The binder covered a patch of the endoribonuclease YoeB formed by one side of a helix, a stretch of strand and the loops nearby. This surface mixed arginines and lysines with uncharged polar groups, leucines and a tyrosine. All structures here were computed, and every statement about binding rests on a prediction of interface quality rather than on a measurement.

Target sequence: MRNLMWQSDAWQEYLEFQSNKTMLKRINLLLKDVMRNGYDASYGKVELLKGDFTGYASIRIDQKNRIIFEADESMVVVIQCGNHYKDH

Starting minibinder, 77 residues: MSKEEIRKKADEALEKIANKFYNALFKLVEKDEKKYIELDSIFGYLEDQLEKEEDPESIAKILRELIELLKEAEKLN

Structure prediction before any mutation:
């Protein structure tokens, strides 16, 4: 099982799900599957991203929320865990 | 009803359906992994189609399909 690393913004997004137990359970299931299987994860649909995001992959949490990650044999790095749009 | 009002109502309905759907679906993860993956995939596809759809009749049809999928998930518990 791969190690899991969070970019700080992704970690903050993940923490915001603590009040939504259904979505938190889904996110944890998806992360566990990615840590085990990398880009071959079967829970949720892994989509390899293109263009400027080549090398990253996306898993849908729901209509508005995604996990964006990259993975190798030893590690998963989560760069986004939530809404496509960030508040500024 | 404006396009923006229709979209907002569709998003609200989807959120309620999705919450119930995943509550039911998580009971399947340890019992029937293939069924979990199948139903989650269909739900995701319908969510993607709903996001692209602008016609109110088509939106309503997709929401009805999502409700039928929810009923299927609840039936399996």

At the start, the binder's first helix lay against target Thr22, Lys25, Arg26 and Leu29, and also reached target Gln63 and Lys64. Its second helix met target Arg26, Leu29, Tyr43 and Arg60. Each trial mutated the current lead, initially this design, and was compared with it.

## Trial 1: E33M

The E33M variant was predicted to bind more weakly. Binder Glu33, in the second helix, had hydrogen-bonded to target Tyr43 and packed against it. Methionine offered a greasy chain in place of the carboxylate, but the variant could not be placed reliably on the target, so its contacts were unknown.

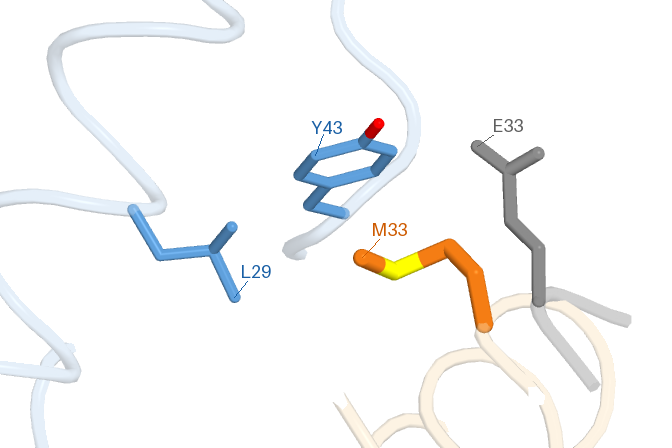
E33M near target Leu29 and Tyr43, with the old side chain in gray, the new one in orange and target residues in blue. The close-ups each come from a single predicted structure, whose polar contacts are dashed; a bond that most other predictions lack is treated as absent in the text.

## Trial 2: E33Q and Y36W

With E33Q and Y36W together, the modelled interaction got weaker. Binder Glu33 and Tyr36 had both leaned on target Tyr43, and Tyr36 also on target Leu29. Glutamine removed a charge while tryptophan enlarged a ring already in contact. No dependable pose emerged, and neither mutation could be blamed alone.

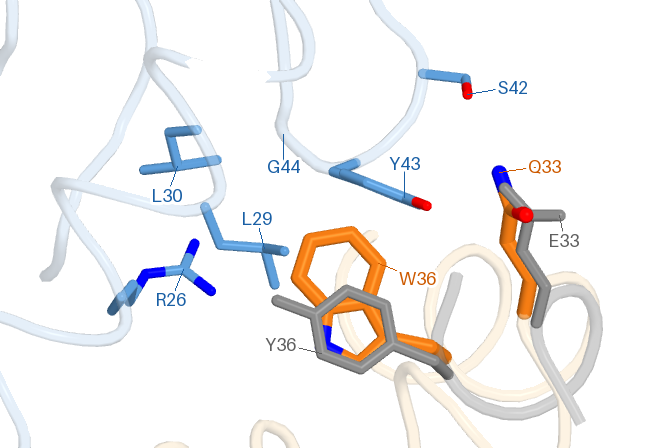
Y36W and E33Q with target Arg26, Leu29, Leu30, Ser42, Tyr43 and Gly44.

## Trial 3: E51H

E51H weakened the modelled interaction. Binder Glu51, farther along the second helix, had only brushed target Arg60, Gln63 and Arg66, and the histidine variant's position was uncertain. Such light contacts explained little, though a negative charge near arginines may have helped from a distance.

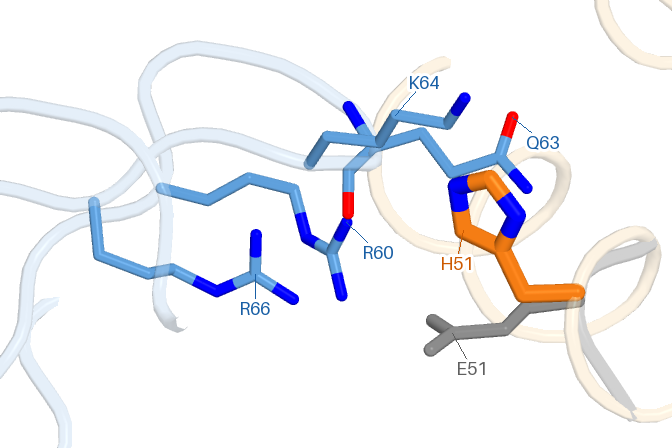
E51H, laid onto the earlier design's pose, with target Arg60, Gln63, Lys64 and Arg66.

## Trial 4: D48W

Weaker binding was predicted for D48W. Binder Asp48, in the second helix, had formed a salt bridge with target Arg60, which a bulky, neutral indole could not do. The lost charge pairing was a plausible cause, although the variant gave no trustworthy pose to confirm it.

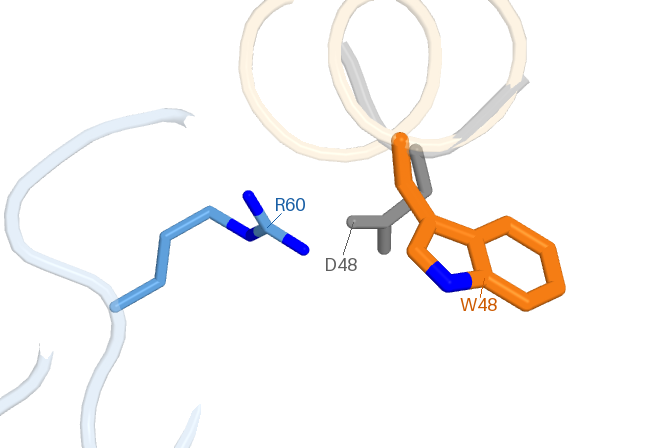
D48W, laid onto the earlier design's pose, with target Arg60.

## Trial 5: E33I

E33I was predicted to make the binder bind more weakly. Isoleucine could not reproduce the hydrogen bond from binder Glu33 to target Tyr43, and the complex was not modelled with confidence. As with methionine, simply putting a hydrophobic chain beside that ring did not help.

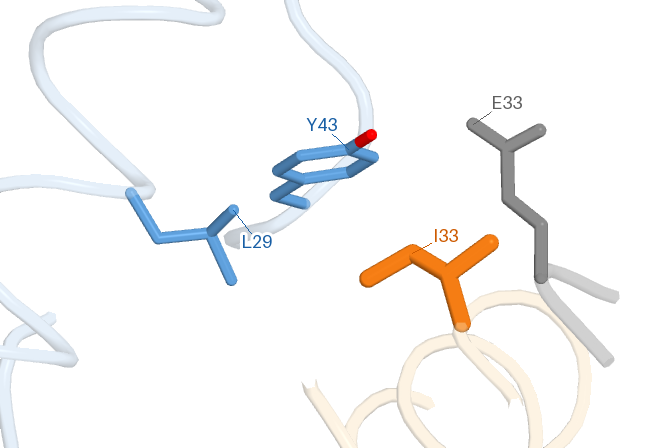
E33I with target Leu29 and Tyr43.

## Trial 6: Y22Q and D48S

The modelled interaction got weaker with Y22Q and D48S. Binder Tyr22, in the first helix, had packed against target Arg26, while binder Asp48 had paired with target Arg60. The mutations removed an aromatic face and a negative charge, both good partners for arginine. The pose became unreliable, and either loss could have mattered. The starting design remained the current lead.

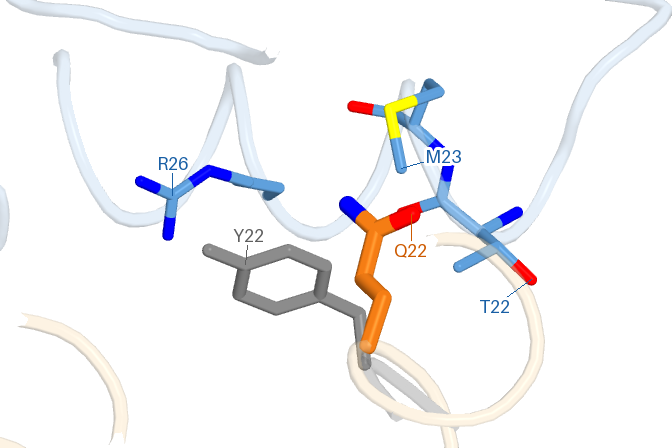
Y22Q, laid onto the earlier design's pose, with target Thr22, Met23 and Arg26.

## Trial 7: E33K

The E33K variant was predicted to bind more tightly and became the current lead. Binder Lys33 still packed against target Tyr43 but lacked the glutamate's hydrogen bond. Elsewhere, binder Tyr22 gained contact with target Asp62, while binder Phe26 left target Arg26 and Leu29, keeping only Lys25.

The hydrogen bond was evidently dispensable. Lysine's methylene groups can lie along an aromatic ring, but methionine and isoleucine also offered nonpolar surface and removed the negative charge. The contacts did not explain why lysine fared differently.

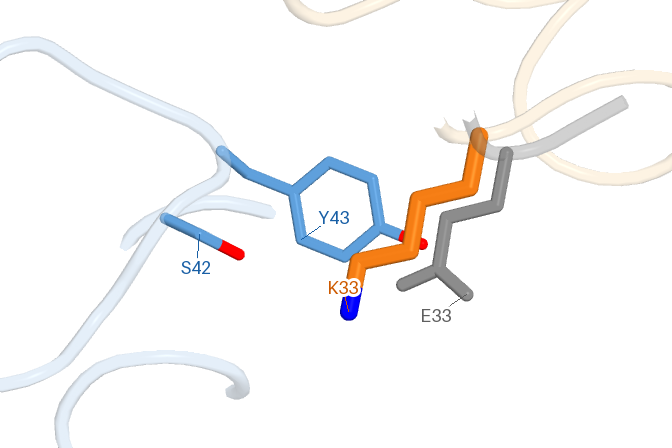
E33K with target Ser42 and Tyr43.

## Trial 8: F26N

F26N made the modelled interaction much stronger and was carried forward. Binder Phe26, in the first helix, had been resting on target Lys25. Asparagine kept that packing and added a hydrogen bond to the backbone of target Thr22. A short amide can donate a hydrogen to a backbone carbonyl, which a phenyl ring cannot, and this probably accounted for the gain.

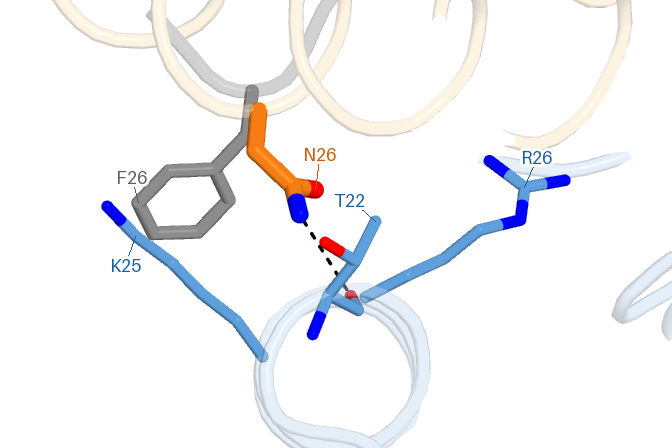
F26N with target Thr22, Lys25 and Arg26.

## Trial 9: L14F and E47N

Combining L14F and E47N gave a variant predicted to bind much more weakly. Binder Leu14, in the first helix, had grazed target Gln63; phenylalanine packed against it, as binder Glu51 now did too. In the second helix, Glu47 had made a salt bridge with target Arg60 and a hydrogen bond to the backbone of target Gln63. The shorter, neutral Asn47 kept only its packing on Gln63, and binder Tyr22 lost target Asp62. The missing polar bonds were the likelier cause, though the two mutations were not separated.

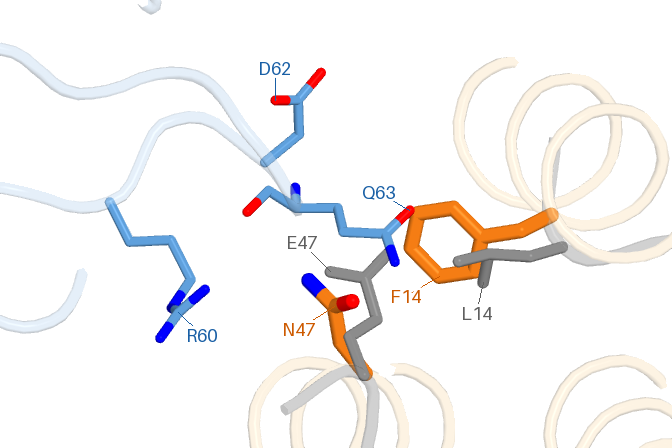
E47N and L14F with target Arg60, Asp62 and Gln63.

## Trial 10: N26D

After N26D, the modelled interaction got weaker. Binder Asp26 lost the hydrogen bond to the target Thr22 backbone and scarcely reached target Lys25. Binder Tyr22 also parted from target Asp62, and binder Val29 from target Tyr43. Aspartate has nearly the shape of asparagine but no side-chain donor, which suggested that the amide mattered more than a negative charge near the lysine.

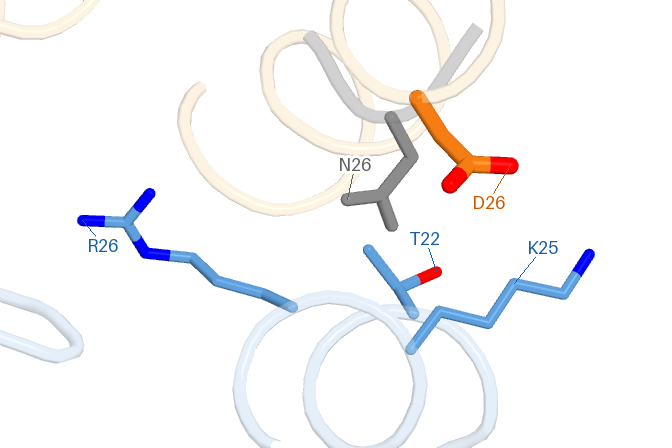
N26D with target Thr22, Lys25 and Arg26.

## Trial 11: K33P

K33P left predicted binding about the same. Proline packed against target Tyr43 just as binder Lys33 had, so neither a positive charge nor a long side chain seemed necessary there. Proline is often tolerated near the start of a helix, which may have applied here. The current lead kept lysine.

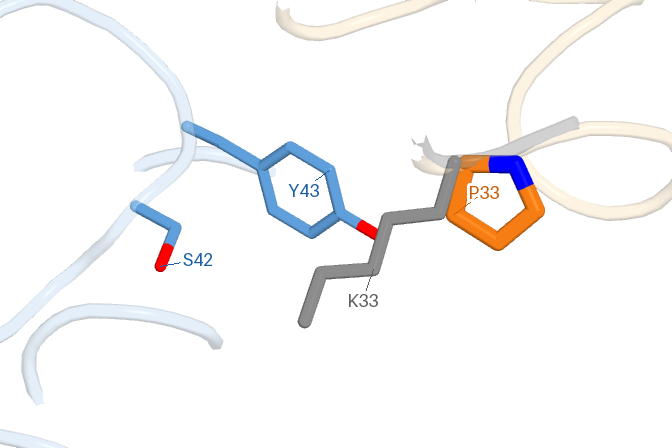
K33P with target Ser42 and Tyr43.

## Trial 12: L25Q and L70A

L25Q with L70A strengthened the modelled interaction, and this variant became the current lead. Binder Leu25, in the first helix, had only skimmed target Arg26, and glutamine made no lasting target contact. Position 70, in the third helix, made none before or after.

The changes appeared elsewhere. Binder Asp11 regained a salt bridge with target Lys64 seen in the starting design, binder Tyr36 hydrogen-bonded to the target Tyr43 backbone, and binder Glu51 packed against target Gln63. Binder Ile37 lost target Ser42. Replacing the leucines may have let the helices settle differently, but neither mutation could be credited alone.

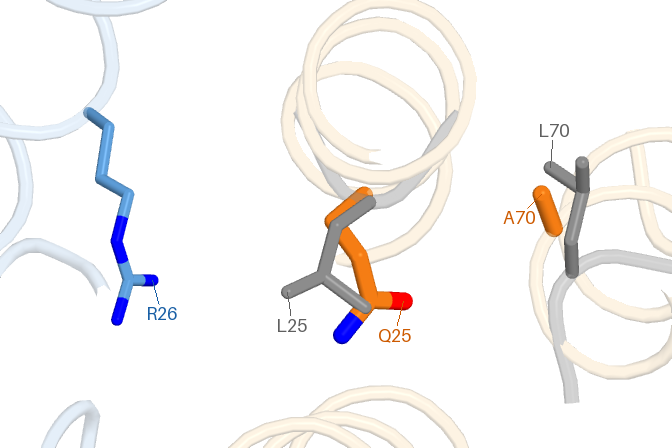
L25Q and L70A with target Arg26.

## Trial 13: Y22E and N26Q

Much weaker binding was predicted for Y22E with N26Q. Binder Tyr22 had packed against target Met23, Arg26 and Asp62, and binder Asn26 had bonded to the target Thr22 backbone and touched Lys25. No credible pose was obtained. Glutamate removed the ring and may have brought like charges together at Asp62, while glutamine's extra carbon may have misplaced the amide. Either could have been responsible.

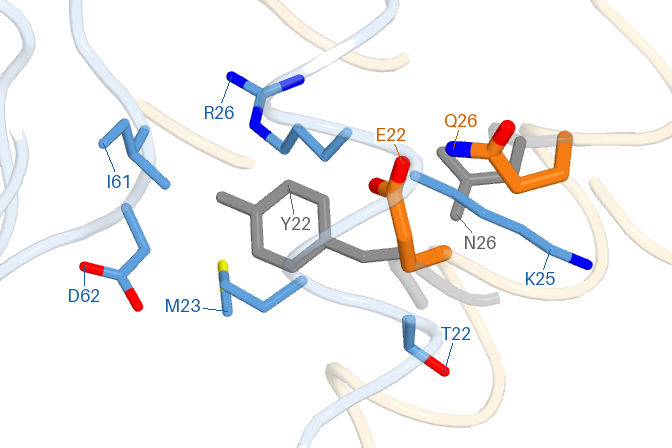
Y22E and N26Q with target Thr22, Met23, Lys25, Arg26, Ile61 and Asp62.

## Trial 14: N26Y

The N26Y variant was predicted to bind more weakly. Binder Tyr26 packed against target Lys25 but lost the hydrogen bond to the target Thr22 backbone, and binder Tyr22 again let go of target Asp62. Tyrosine can donate a hydrogen bond, but its hydroxyl probably sat too far out to stand in for the amide.

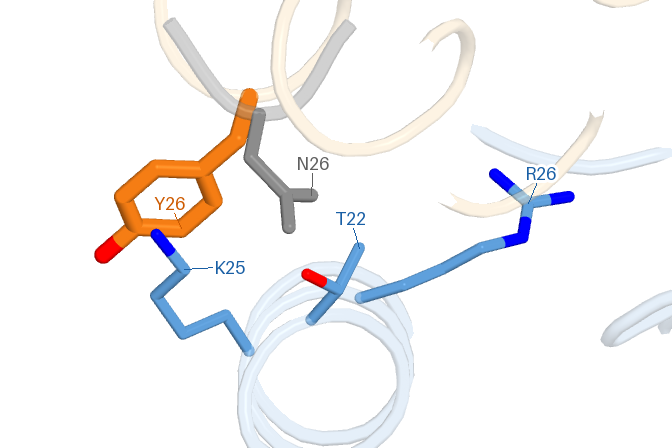
N26Y with target Thr22, Lys25 and Arg26.

## Trial 15: G44Q and E51L

The pair G44Q and E51L weakened the modelled interaction. In the binder's second helix, Gln44 packed against target Arg60, which glycine had hardly reached, while Leu51 only grazed target Gln63, where glutamate had packed. Binder Glu47 lost its hydrogen bond to the Gln63 backbone, and binder Tyr22 lost target Asp62. The added packing apparently did not offset these losses, which could not be assigned to one mutation.

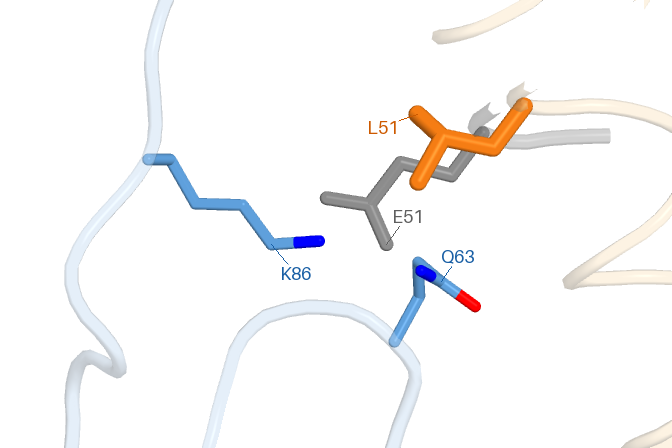
E51L with target Gln63 and Lys86.

## Trial 16: E47K

With E47K, the modelled interaction got much weaker. Binder Glu47 had paired with target Arg60 and held target Gln63 through packing and hydrogen bonds involving the backbone of each chain. The lysine variant had no convincing pose. Charge reversal probably turned attraction to Arg60 into repulsion, and together with trial 9 this pointed to a need for the carboxylate.

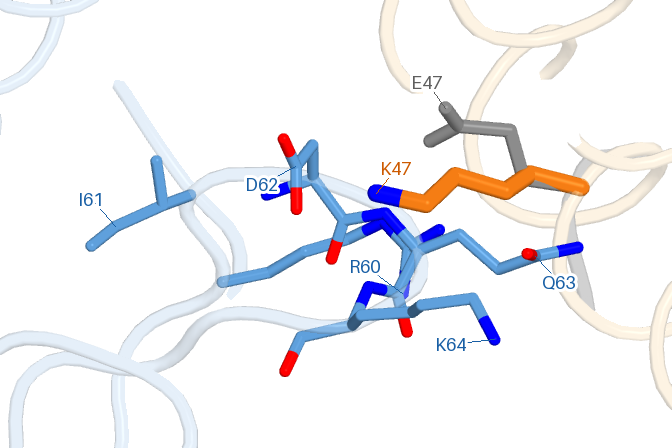
E47K, laid onto the earlier design's pose, with target Arg60, Ile61, Asp62, Gln63 and Lys64.

## Trial 17: N23L

The modelled interaction was essentially unchanged by N23L. Binder Asn23, in the first helix, had hydrogen-bonded to target Thr22 in the starting design but only brushed it in the current lead. Leucine did the same, and the mutation was not kept.

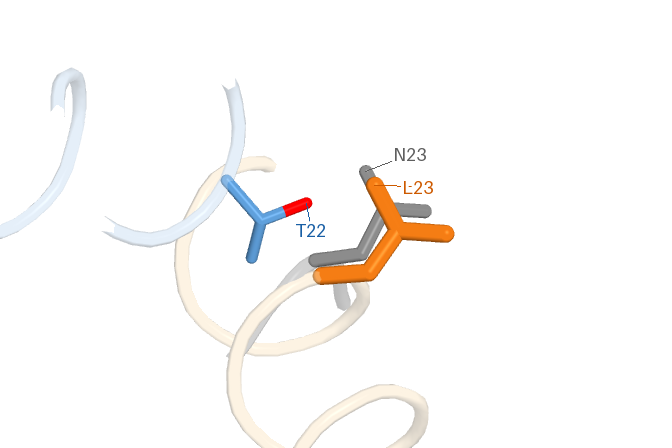
N23L with target Thr22.

## Trial 18: N26W

N26W produced a variant predicted to bind much more weakly. Binder Asn26 had fitted against target Lys25 while bonding to the target Thr22 backbone, whereas with tryptophan the complex could not be modelled reliably. The indole was probably too large to place its donor where the amide had been, in keeping with the results for phenylalanine and tyrosine.

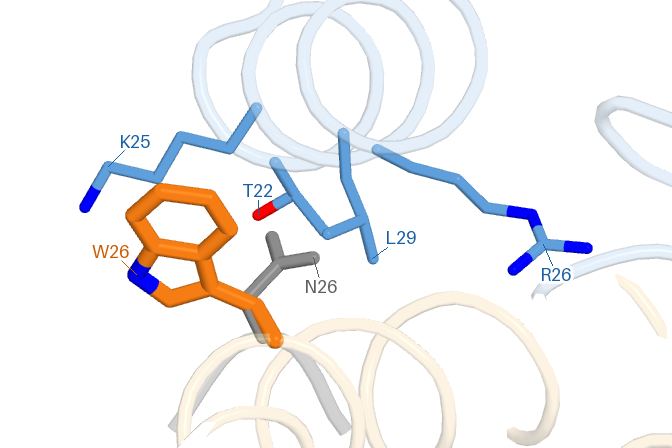
N26W with target Thr22, Lys25, Arg26 and Leu29.

## Trial 19: N23H

Predicted binding stayed about level with N23H. Like asparagine and leucine, binder His23 made only glancing contact with target Thr22, suggesting a tolerant position at the rim of the interface. The current lead was retained.

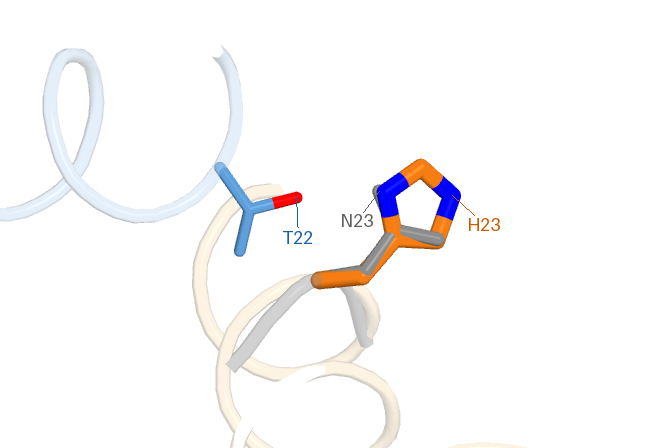
N23H with target Thr22.

## The best design

The best design came from trial 12 and carried L25Q, F26N, E33K and L70A. It was predicted to bind much more tightly than the starting design, and its interface was modelled with confidence.

Final sequence: MSKEEIRKKADEALEKIANKFYNAQNKLVEKDKKKYIELDSIFGYLEDQLEKEEDPESIAKILRELIELAKEAEKLN

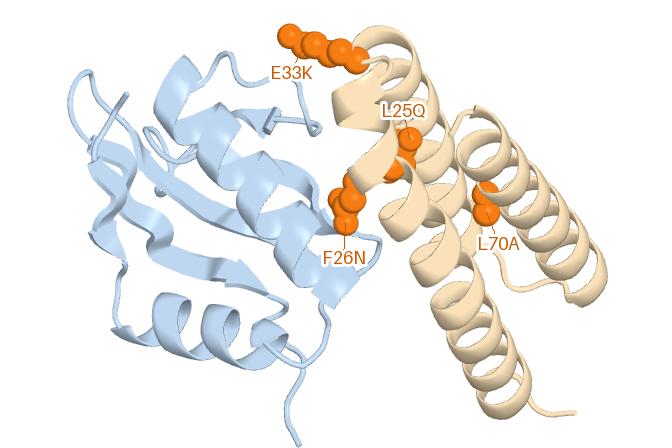
The whole final complex, with the target in pale blue, the binder in pale orange and the side chains that differ from the start as orange spheres.

## What the predictions favored

Against the target's helix, the predictions favored a short, neutral hydrogen-bond donor at binder position 26, where asparagine reached the target Thr22 backbone. Aromatic rings and aspartate fared worse. Binder Tyr22, against target Met23, Arg26 and Asp62, looked worth keeping, though it was replaced only in paired mutations. Binder position 23 tolerated varied chemistry.

Around target Arg60 and Gln63, the predictions favored acidic side chains: Glu47 above all, along with Asp48 and Glu51. Every variant that removed one was predicted to bind more weakly, and a positive charge at position 47 was especially unfavorable. Binder Asp40 and Asp11 also paired with target Arg26 and Lys64, but were never varied.

At target Leu29 and Tyr43, binder Val29 and Tyr36 supplied packing, and Tyr36 also hydrogen-bonded to target Arg26 and the Tyr43 backbone. Binder position 33 was best served by lysine or proline, with methionine and isoleucine to be avoided. Overall, the predictions favored well-placed polar groups and carboxylates facing the target's basic residues over added hydrophobic bulk.